Substitutions in a nanobody against BolA

The target is the cell division protein BolA from Gammaproteobacteria: MITAEDIQQRLESGIEGAQAMVRLDGNKCLVAVASAAFEGLRSVKKQQLVYACLNELIASGELHAVSMHTYTPSEWESQKKLGIPGF

The starting nanobody, numbered sequentially along its chain, is: QVQLVESGGGSVQAGGSLRLSCAASGKTDNILWMGWFRQAPGKEREGVAALNTINGGTYYADSVKGRFTVSLDNAKNTVYLQMNSLKPEDTALYYCAALLSVGDDDNGTVMELYWGQGTQVTVSA

Computed backbone of the complex, before any changes:
Amino acid sequence: MITAEDIQQRLESGIEGAQAMVRLDGNKCLVAVASAAFEGLRSVKKQQLVYACLNELIASGELHAVSMHTYTPSEWESQKKLGIPGF
Amino acid sequence: QVQLVESGGGSVQAGGSLRLSCAASGKTDNILWMGWFRQAPGKEREGVAALNTINGGTYYADSVKGRFTVSLDNAKNTVYLQMNSLKPEDTALYYCAALLSVGDDDNGTVMELYWGQGTQVTVSA
């Protein structure tokens, strides 16, 4: 059985310097990920970095949906003051 | 807002072959992945084979490696599953699936699996 902690570890291991927050509801998860690796990237590139960490879980059917918010470090610090959407 | 239409199911004797097709239509620009799941009676739906539409990477369940091949025709947004050396244990309802990404930076992005209605594959001894 997949857990929110497993997903968090995959994200933090797969994306350089990443910090992640994860909620898991059955086979659907919400992730918030912050990393300098997102700086200067278009949205689709950020999405691909997150997807790459979770690909096996999606292909196996353990995850059916992933909702994500991606942040640069400066966006993360600012967003934390406002509240991370969904957390 | 994507529609997936499977075809190619049917009955075949053990050792035979079938080729499944799945055409995607509608808002297909954001498809990240296409693939196949199956569900046999009394069992949970399981992933069978999949293809990353961006980098071409593939996934196969251990039970089908070496026998099944997934491929994609990007121009037609169509994924295929070539099933060779079929066994009775491959009998199942086969579903096409696509992983789509929707949203923007301001509202967040959702990656979600969308499913076809399924096509039956029956393999008799």
């Amino acid at each position: 059985m997949i857990t929110a902690e497993d997903i968090q570890q995959r994200l933090e291991s797969g994306i350089e310097g990443a910090q992640a927050m994860v909620r898991l509801d059955g086979n659907k998860c919400l992730v918030a990920v912050a990393s300098a690796a997102f700086e200067g990237l278009r949205s689709v590139k950020k999405q691909q970095l997150v997807y790459a960490c979770l690909n096996e879980l999606i292909a196996s059917g353990e995850l059916h949906a992933v909702s994500m918010h991606t942040y640069t470090p400066s966006e993360w610090e600012s967003q934390k003051k406002l509240g991370i959407p969904g957390f | 807002q994507v529609q997936l239409v499977e075809s190619g199911g049917g009955s075949v004797q053990a050792g035979g072959s079938l080729r499944l097709s799945c055409a995607a239509s509608g808002k297909t620009d954001n498809i990240l992945w296409m693939g196949w799941f199956r569900q046999a009676p009394g069992k949970e739906r399981e992933g069978v084979a999949a293809l990353n539409t961006i980098n071409g990477g593939t996934y196969y369940a251990d039970s089908v490696k070496g026998r099944f091949t997934v491929s994609l025709d990007n121009a037609k947004n169509t994924v295929y599953l070539q099933m060779n050396s079929l066994k009775p244990e491959d009998t199942a309802l086969y579903y096409c699936a696509a992983l789509l990404s929707v949203g923007d930076d301001d509202n967040g992005t959702v990656m979600e699996l969308y499913w076809g209605q399924g096509t039956q594959v029956t393999v008799s001894a």

Every structure and binding outcome here comes from prediction, and none has been measured.

The first design is N52L+Y59L+T109G. In the binder's CDR2, Asn52 grazes the target's Tyr51 and Tyr59 rests on its Ala59. In CDR3, Thr109 hydrogen-bonds to target Gln47 and packs against it and Met68, also pairing with the Met68 backbone. Predicted affinity is essentially unchanged, so the starting sequence remains the parent, the best design so far. The new leucines meet target Asn55 and Glu56. Gly109 keeps only the backbone pairing, while binder Asp105 and Asn107 gain backbone hydrogen bonds to target Ser43 and Thr70. Gains and losses may cancel.

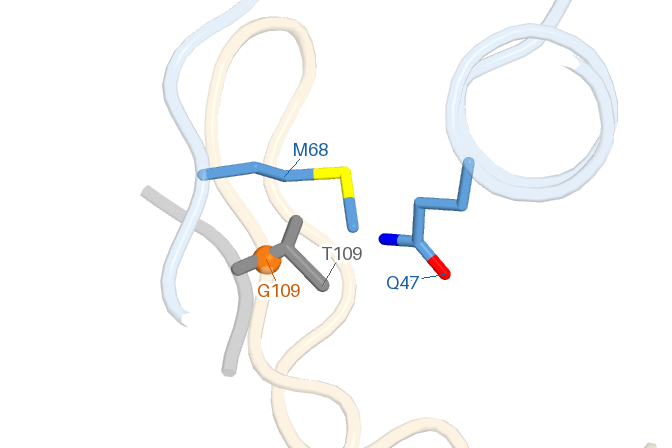
T109G beside target Gln47 and Met68, with the old side chain gray, the new residue orange and the target blue. Here and below, any dashes link polar atoms that lie close in one sampled model; the text goes by what most predictions agree on, which may be fewer bonds.

L99W enlarges CDR3 Leu99, which packs against the target's helical residues Tyr51 and Ile58. Predicted affinity falls, and the parent stays. The model cannot place this variant reliably, but a plausible reading is that the indole ring is too large for the space leucine fills.

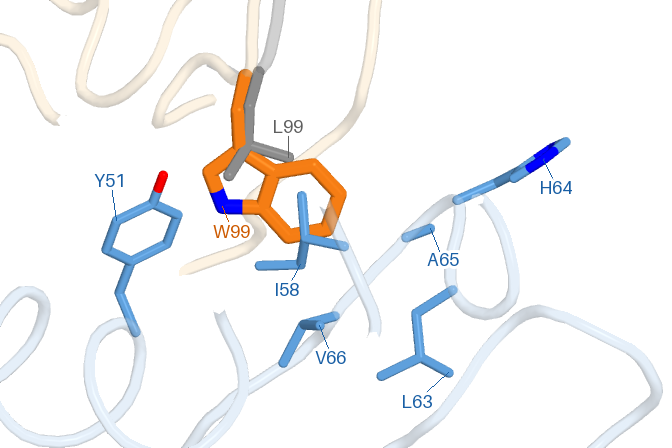
L99W among target Tyr51, Ile58 and Leu63 to Val66.

L99I gives the same binder position, against target Tyr51 and Ile58, an isomer of leucine. It underperforms the parent in silico, again without a dependable binding geometry. Isoleucine is as large and hydrophobic as leucine but branches closer to the backbone, so shape probably matters here as well as size.

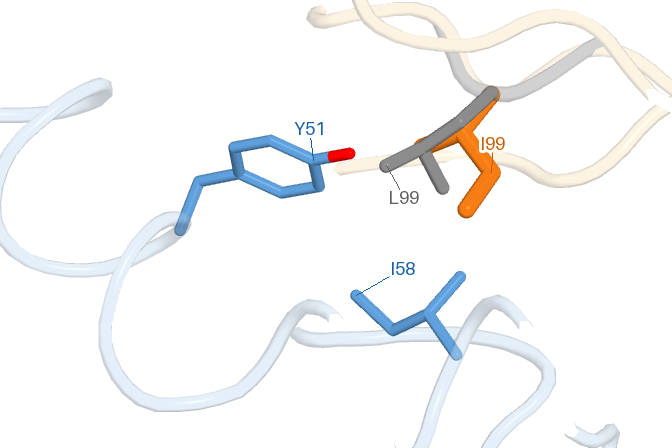
L99I laid onto the parent's pose, with target Tyr51 and Ile58.

Next comes W33Y+T109M+E112I. CDR1 Trp33 lies on target Tyr51 and Ala59, Thr109 engages target Gln47 and Met68, and CDR3 Glu112 touches target Ala65. Predicted affinity is lower and the design is dropped. With the docking uncertain and three positions altered together, the loss cannot be assigned to any one.

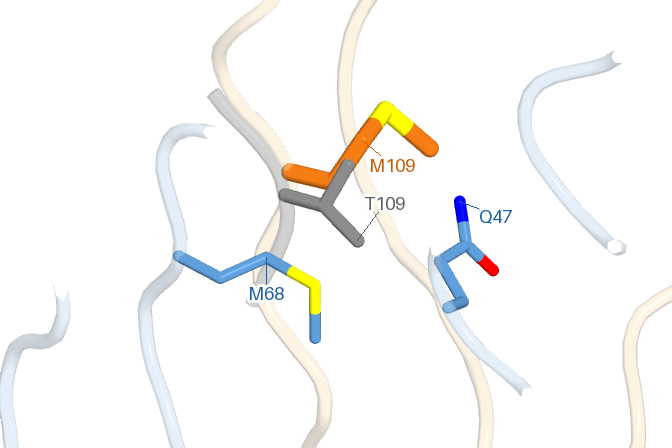
T109M next to target Gln47 and Met68.

W33Q, on its own, replaces the binder's large aromatic ring on target Tyr51 and Ala59 with a slimmer, polar side chain. Predicted affinity rises sharply, and this becomes the parent. Gln33 keeps both packing contacts and adds a hydrogen bond to Tyr51, while binder Ala50 now meets target Ala59 and binder Asn52 settles on Tyr51. Removing bulk probably lets the neighbors approach the helix, and the amide offers the tyrosine a polar partner.

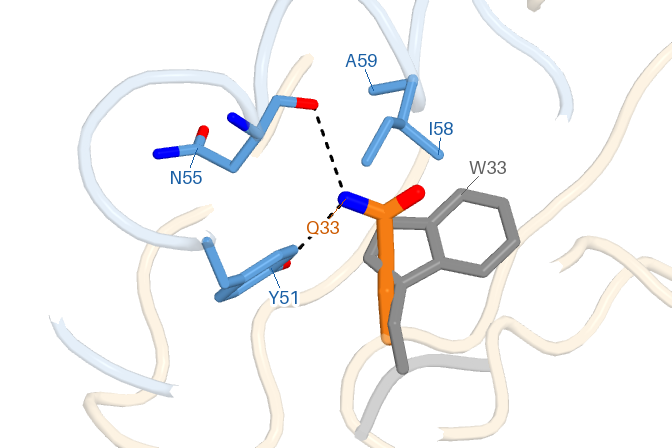
W33Q facing target Tyr51, Asn55, Ile58 and Ala59.

M111L alters CDR3 Met111, which packs on target Tyr51, Val66 and Met68 and pairs with the Val66 backbone. Predicted affinity holds level, and the substitution is not kept. Leu111 gives up packing on Val66 but preserves the rest, suggesting that either of these similarly sized hydrophobic residues can fill the site.

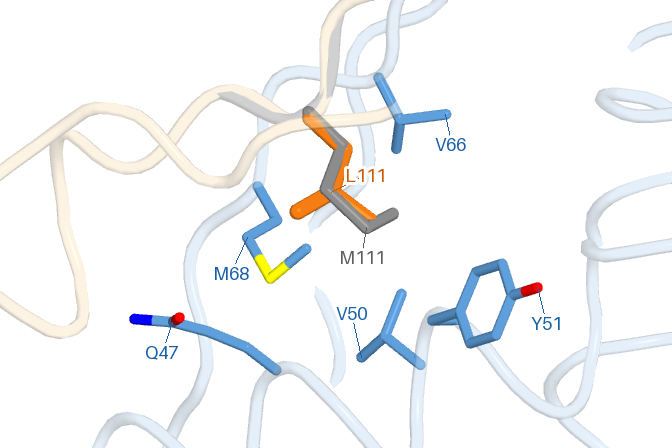
M111L surrounded by target Gln47, Val50, Tyr51, Val66 and Met68.

L32V+A50L+S101H involves all three binding loops. In the parent, Leu32 touches target Tyr51, Ala50 touches target Ala59, and Ser101 hydrogen-bonds to target Gln47. The design underperforms badly in silico and is discarded. No convincing complex emerges. Larger residues at 50 and 101 could crowd the helix, and valine might fall short of Tyr51, but these possibilities cannot be separated.

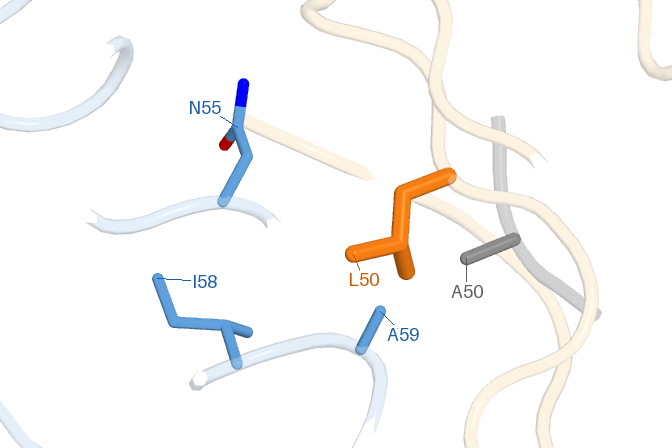
A50L opposite target Asn55, Ile58 and Ala59.

In Q33L+G108R+L113A, the binder residues replaced are Gln33, hydrogen-bonded to target Tyr51; Gly108, which brushes target Met68 and His69; and Leu113, which packs on target Ile58 and His64 and pairs with the His64 backbone. Predicted affinity is much lower, so the parent stands. The variant has no trustworthy placement. Trimming Leu113 would remove hydrophobic contact, although the other substitutions may contribute too.

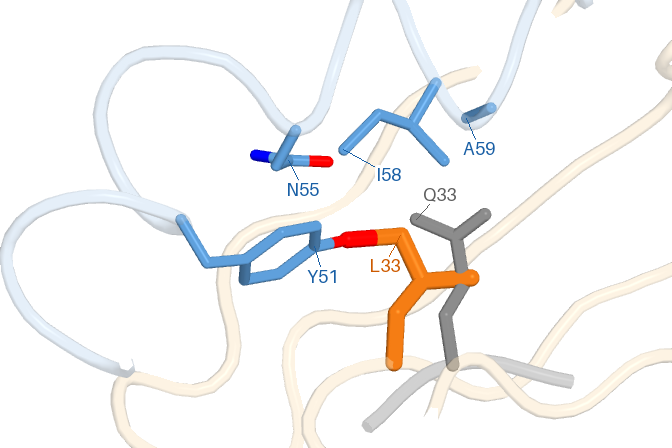
Q33L with target Tyr51, Asn55, Ile58 and Ala59.

Q33R+N52S+N107S changes binder Gln33 and Asn52, both against target Tyr51, along with Asn107, which only skims target His69. Predicted affinity falls steeply, and nothing is carried forward. The binding mode is unresolved. A long, charged arginine may fit poorly beside Tyr51 and Ala59, and a shorter serine at 52 may lose touch with the ring.

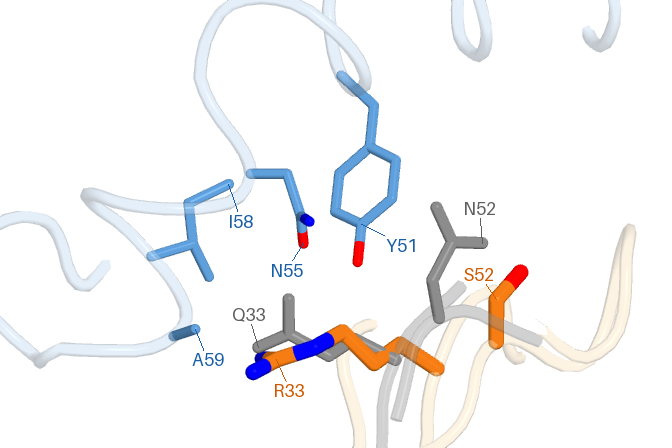
Q33R and N52S near target Tyr51, Asn55, Ile58 and Ala59.

M111R puts a positive charge where the binder's methionine contacts target Tyr51, Val66 and Met68. Compared with the parent, predicted affinity is far lower, and the model finds no reliable arrangement. Since leucine is tolerated here, the likely problem is burying a long, charged side chain among largely nonpolar ones.

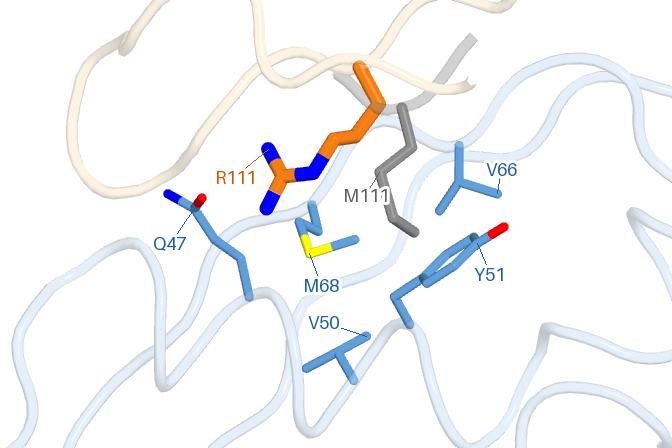
M111R amid target Gln47, Val50, Tyr51, Val66 and Met68.

N107S by itself shortens the binder asparagine that skims target His69. It performs on a par with the parent in silico and is not adopted. Ser107 makes the same marginal contact. This suggests that the earlier loss with Q33R+N52S+N107S arose mainly at position 33, 52 or both.

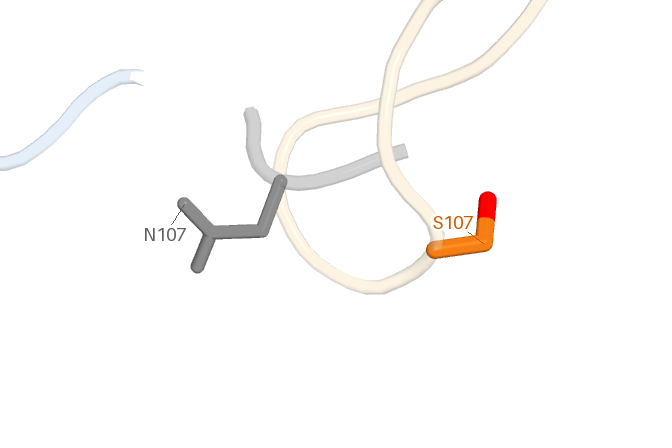
N107S with the parent laid onto the new pose and no target residue near enough to draw.

Q33I swaps the binder glutamine, which packs on target Tyr51 and Ala59 and hydrogen-bonds to the former, for a branched hydrocarbon. Predicted affinity falls a long way, and Gln33 stays. No firm pose is available to inspect. Isoleucine cannot make the side-chain hydrogen bond, and its branch near the backbone may also fit badly.

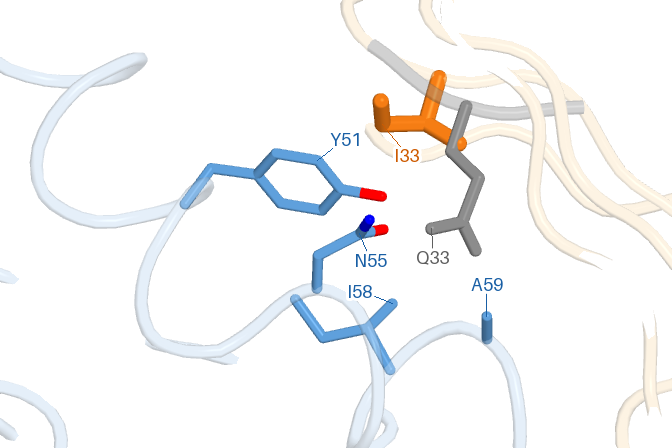
Q33I alongside target Tyr51, Asn55, Ile58 and Ala59.

Q33L+N107H+T109G replaces binder Gln33 at target Tyr51 and Ala59, Asn107 near target His69, and Thr109 at target Gln47 and Met68. Predicted affinity barely moves, leaving the parent in place. Leu33 touches only Ala59, and binder Ala50 loses that contact, but binder Leu32 and Asn52 now hydrogen-bond to Tyr51. His107 pairs with the target's Thr70 backbone, packs on its Tyr71 and hydrogen-bonds to its Glu75, while binder Asp105 again bonds to Ser43. Glutamine at 33 thus appears replaceable when other contacts compensate.

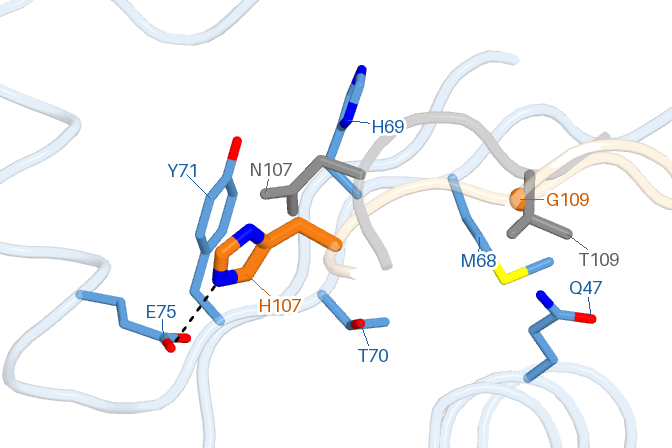
T109G and N107H with target Gln47, Met68 to Tyr71, and Glu75.

S101L+G108R+M111L falls entirely within CDR3, where Ser101 hydrogen-bonds to target Gln47, Gly108 lies lightly against Met68 and His69, and Met111 packs on Tyr51, Val66 and Met68. This combination underperforms in silico and is set aside. Leu101 packs on Gln47 without a hydrogen bond, Arg108 hardly reaches Met68, and binder Glu112 loses target Ala65. Leu111 retains methionine's contacts and is neutral alone, so the cost probably lies at 101 or 108.

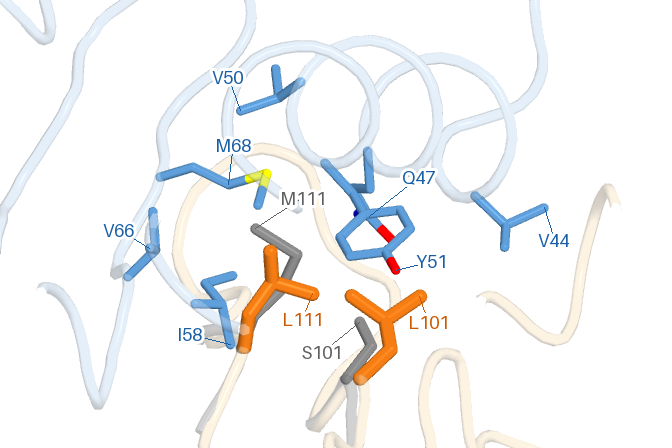
M111L and S101L with target residues including Gln47, Tyr51, Val66 and Met68.

L32F+N107Q+L113F enlarges binder Leu32 on target Tyr51, Asn107 near target His69, and Leu113 on target Ile58 and His64. Predicted affinity is much lower, and the parent is retained. Phe32 extends to target Gln47 and Gln48, while Gln107 and Phe113 keep their predecessors' contacts. Binder Met111 trades packing on Val66 for Gln47, Gln33 stops packing on Tyr51, and Ala50 leaves Ala59. Added bulk may shift the nanobody, though these contacts do not fully explain so large a loss.

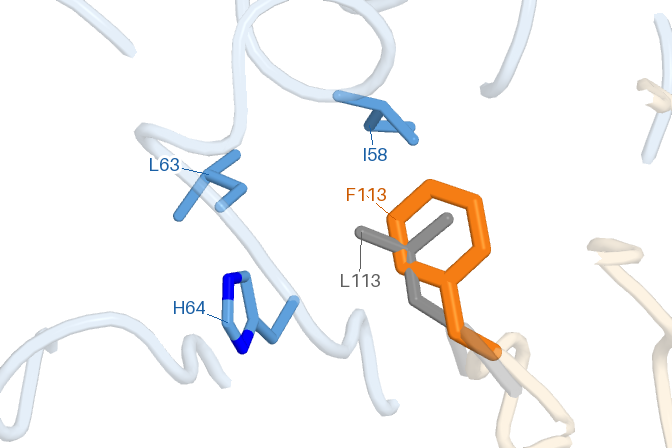
L113F beside target Ile58, Leu63 and His64.

D106E+G108S+T109G alters the middle of CDR3. Asp106 has no stable partner, Gly108 brushes target Met68 and His69, and Thr109 contacts target Gln47 and Met68. Predicted affinity rises, and all three substitutions enter the parent. Glu106 makes a backbone hydrogen bond to target Lys46, Ser108 bonds to His69, and Gly109 keeps the Met68 backbone pairing. Binder Asp105 bonds to target Ser43, and Asn107 to the Thr70 backbone. Similar bonds appear in both earlier Gly109 designs, so glycine may let the loop follow the target strand further. Those designs only match their parents, however, so the gain is credited to the combination.

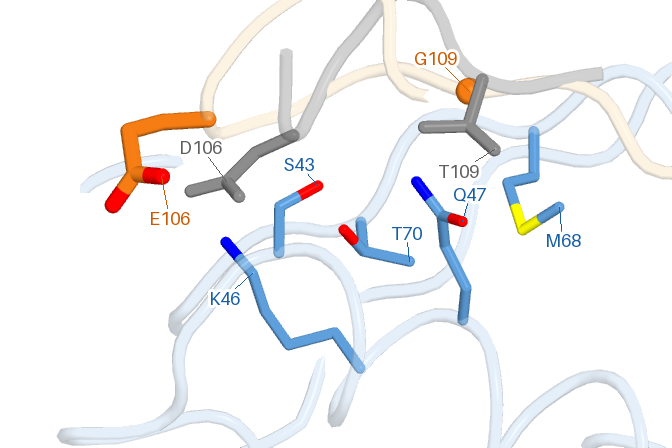
T109G and D106E with target Ser43, Lys46, Gln47, Met68 and Thr70.

In this parent, Leu32 packs on target Tyr51 and bonds to it through its backbone, Val102 grazes target Gln47, and Met111 contacts target Tyr51, Val66 and Met68. L32F+V102I+M111L changes all three. It outperforms the parent in silico and takes its place. Phe32 spreads across target Val44, Gln47, Gln48 and Tyr51, and binder Ile54 joins in on Tyr51, though Gln33 loses a bond to the target's Asn55 backbone. Ile102 makes no lasting contact, and Leu111 drops packing on Val66. The broad aromatic contact is a plausible contributor, but L32F is never tested alone and also appears in a much poorer combination.

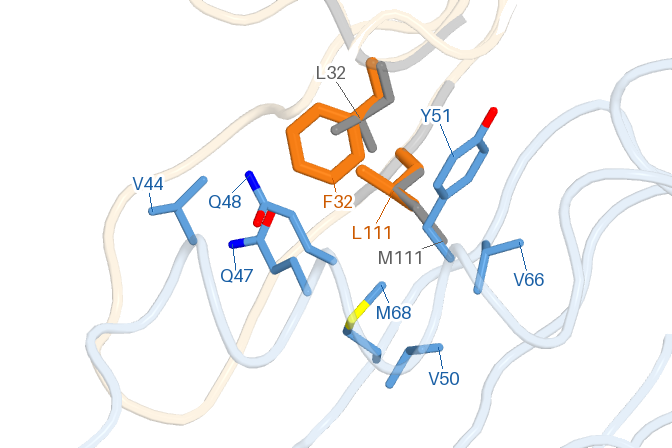
M111L and L32F with target residues including Val44, Gln47, Gln48, Tyr51 and Met68.

L111T shrinks the binder leucine that packs on target Tyr51 and Met68 and pairs with the Val66 backbone. Predicted affinity is lower, so leucine stays. Thr111 keeps the backbone hydrogen bond but loses the packing, probably because it is too short and polar to fill this hydrophobic site.

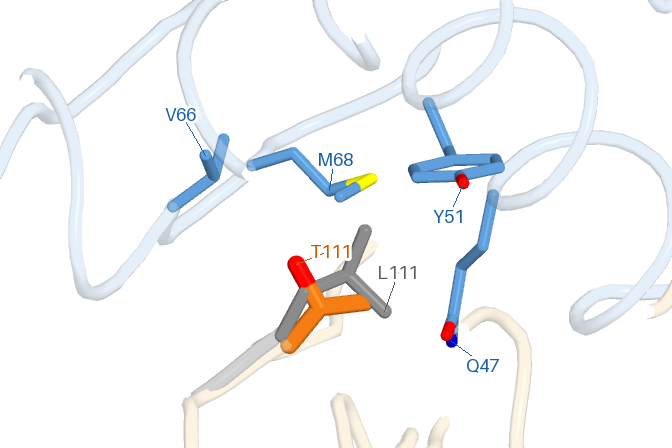
L111T near target Gln47, Tyr51, Val66 and Met68.

The best design overall carries L32F+W33Q+V102I+D106E+G108S+T109G+M111L, with a confidently modelled interface and far higher predicted affinity than the start. Its sequence is: QVQLVESGGGSVQAGGSLRLSCAASGKTDNIFQMGWFRQAPGKEREGVAALNTINGGTYYADSVKGRFTVSLDNAKNTVYLQMNSLKPEDTALYYCAALLSIGDDENSGVLELYWGQGTQVTVSA

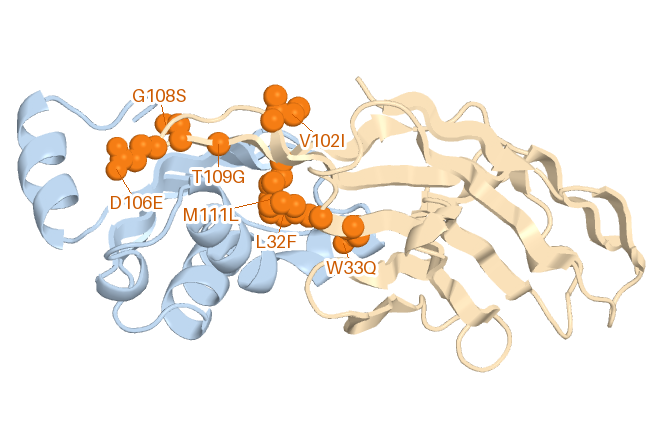
The final complex, with the target pale blue, the nanobody pale orange and the changed side chains as orange spheres.

The predictions favor a binder that covers BolA's helix around Tyr51 while running CDR3 along the neighboring strand. On the helix, glutamine at binder position 33 gives the clearest gain, combining modest bulk with a hydrogen bond to Tyr51. Position 99 prefers leucine against target Tyr51 and Ile58, and position 111 needs a medium-sized hydrophobe, leucine or methionine, between target Tyr51 and Met68. Phenylalanine at 32 can cover more of the helix, depending on the accompanying residues.

Along the strand, binder residues 107, 109, 111 and 113 pair their backbones with target Thr70, Met68, Val66 and His64, an arrangement favored with Glu106, Ser108 and Gly109 together. Binder Ala50, Ser101 and Leu113 look worth keeping, although they are only ever changed in combinations. The predictions argue against isoleucine at 33, tryptophan or isoleucine at 99, and a charged or short polar side chain such as arginine or threonine at 111.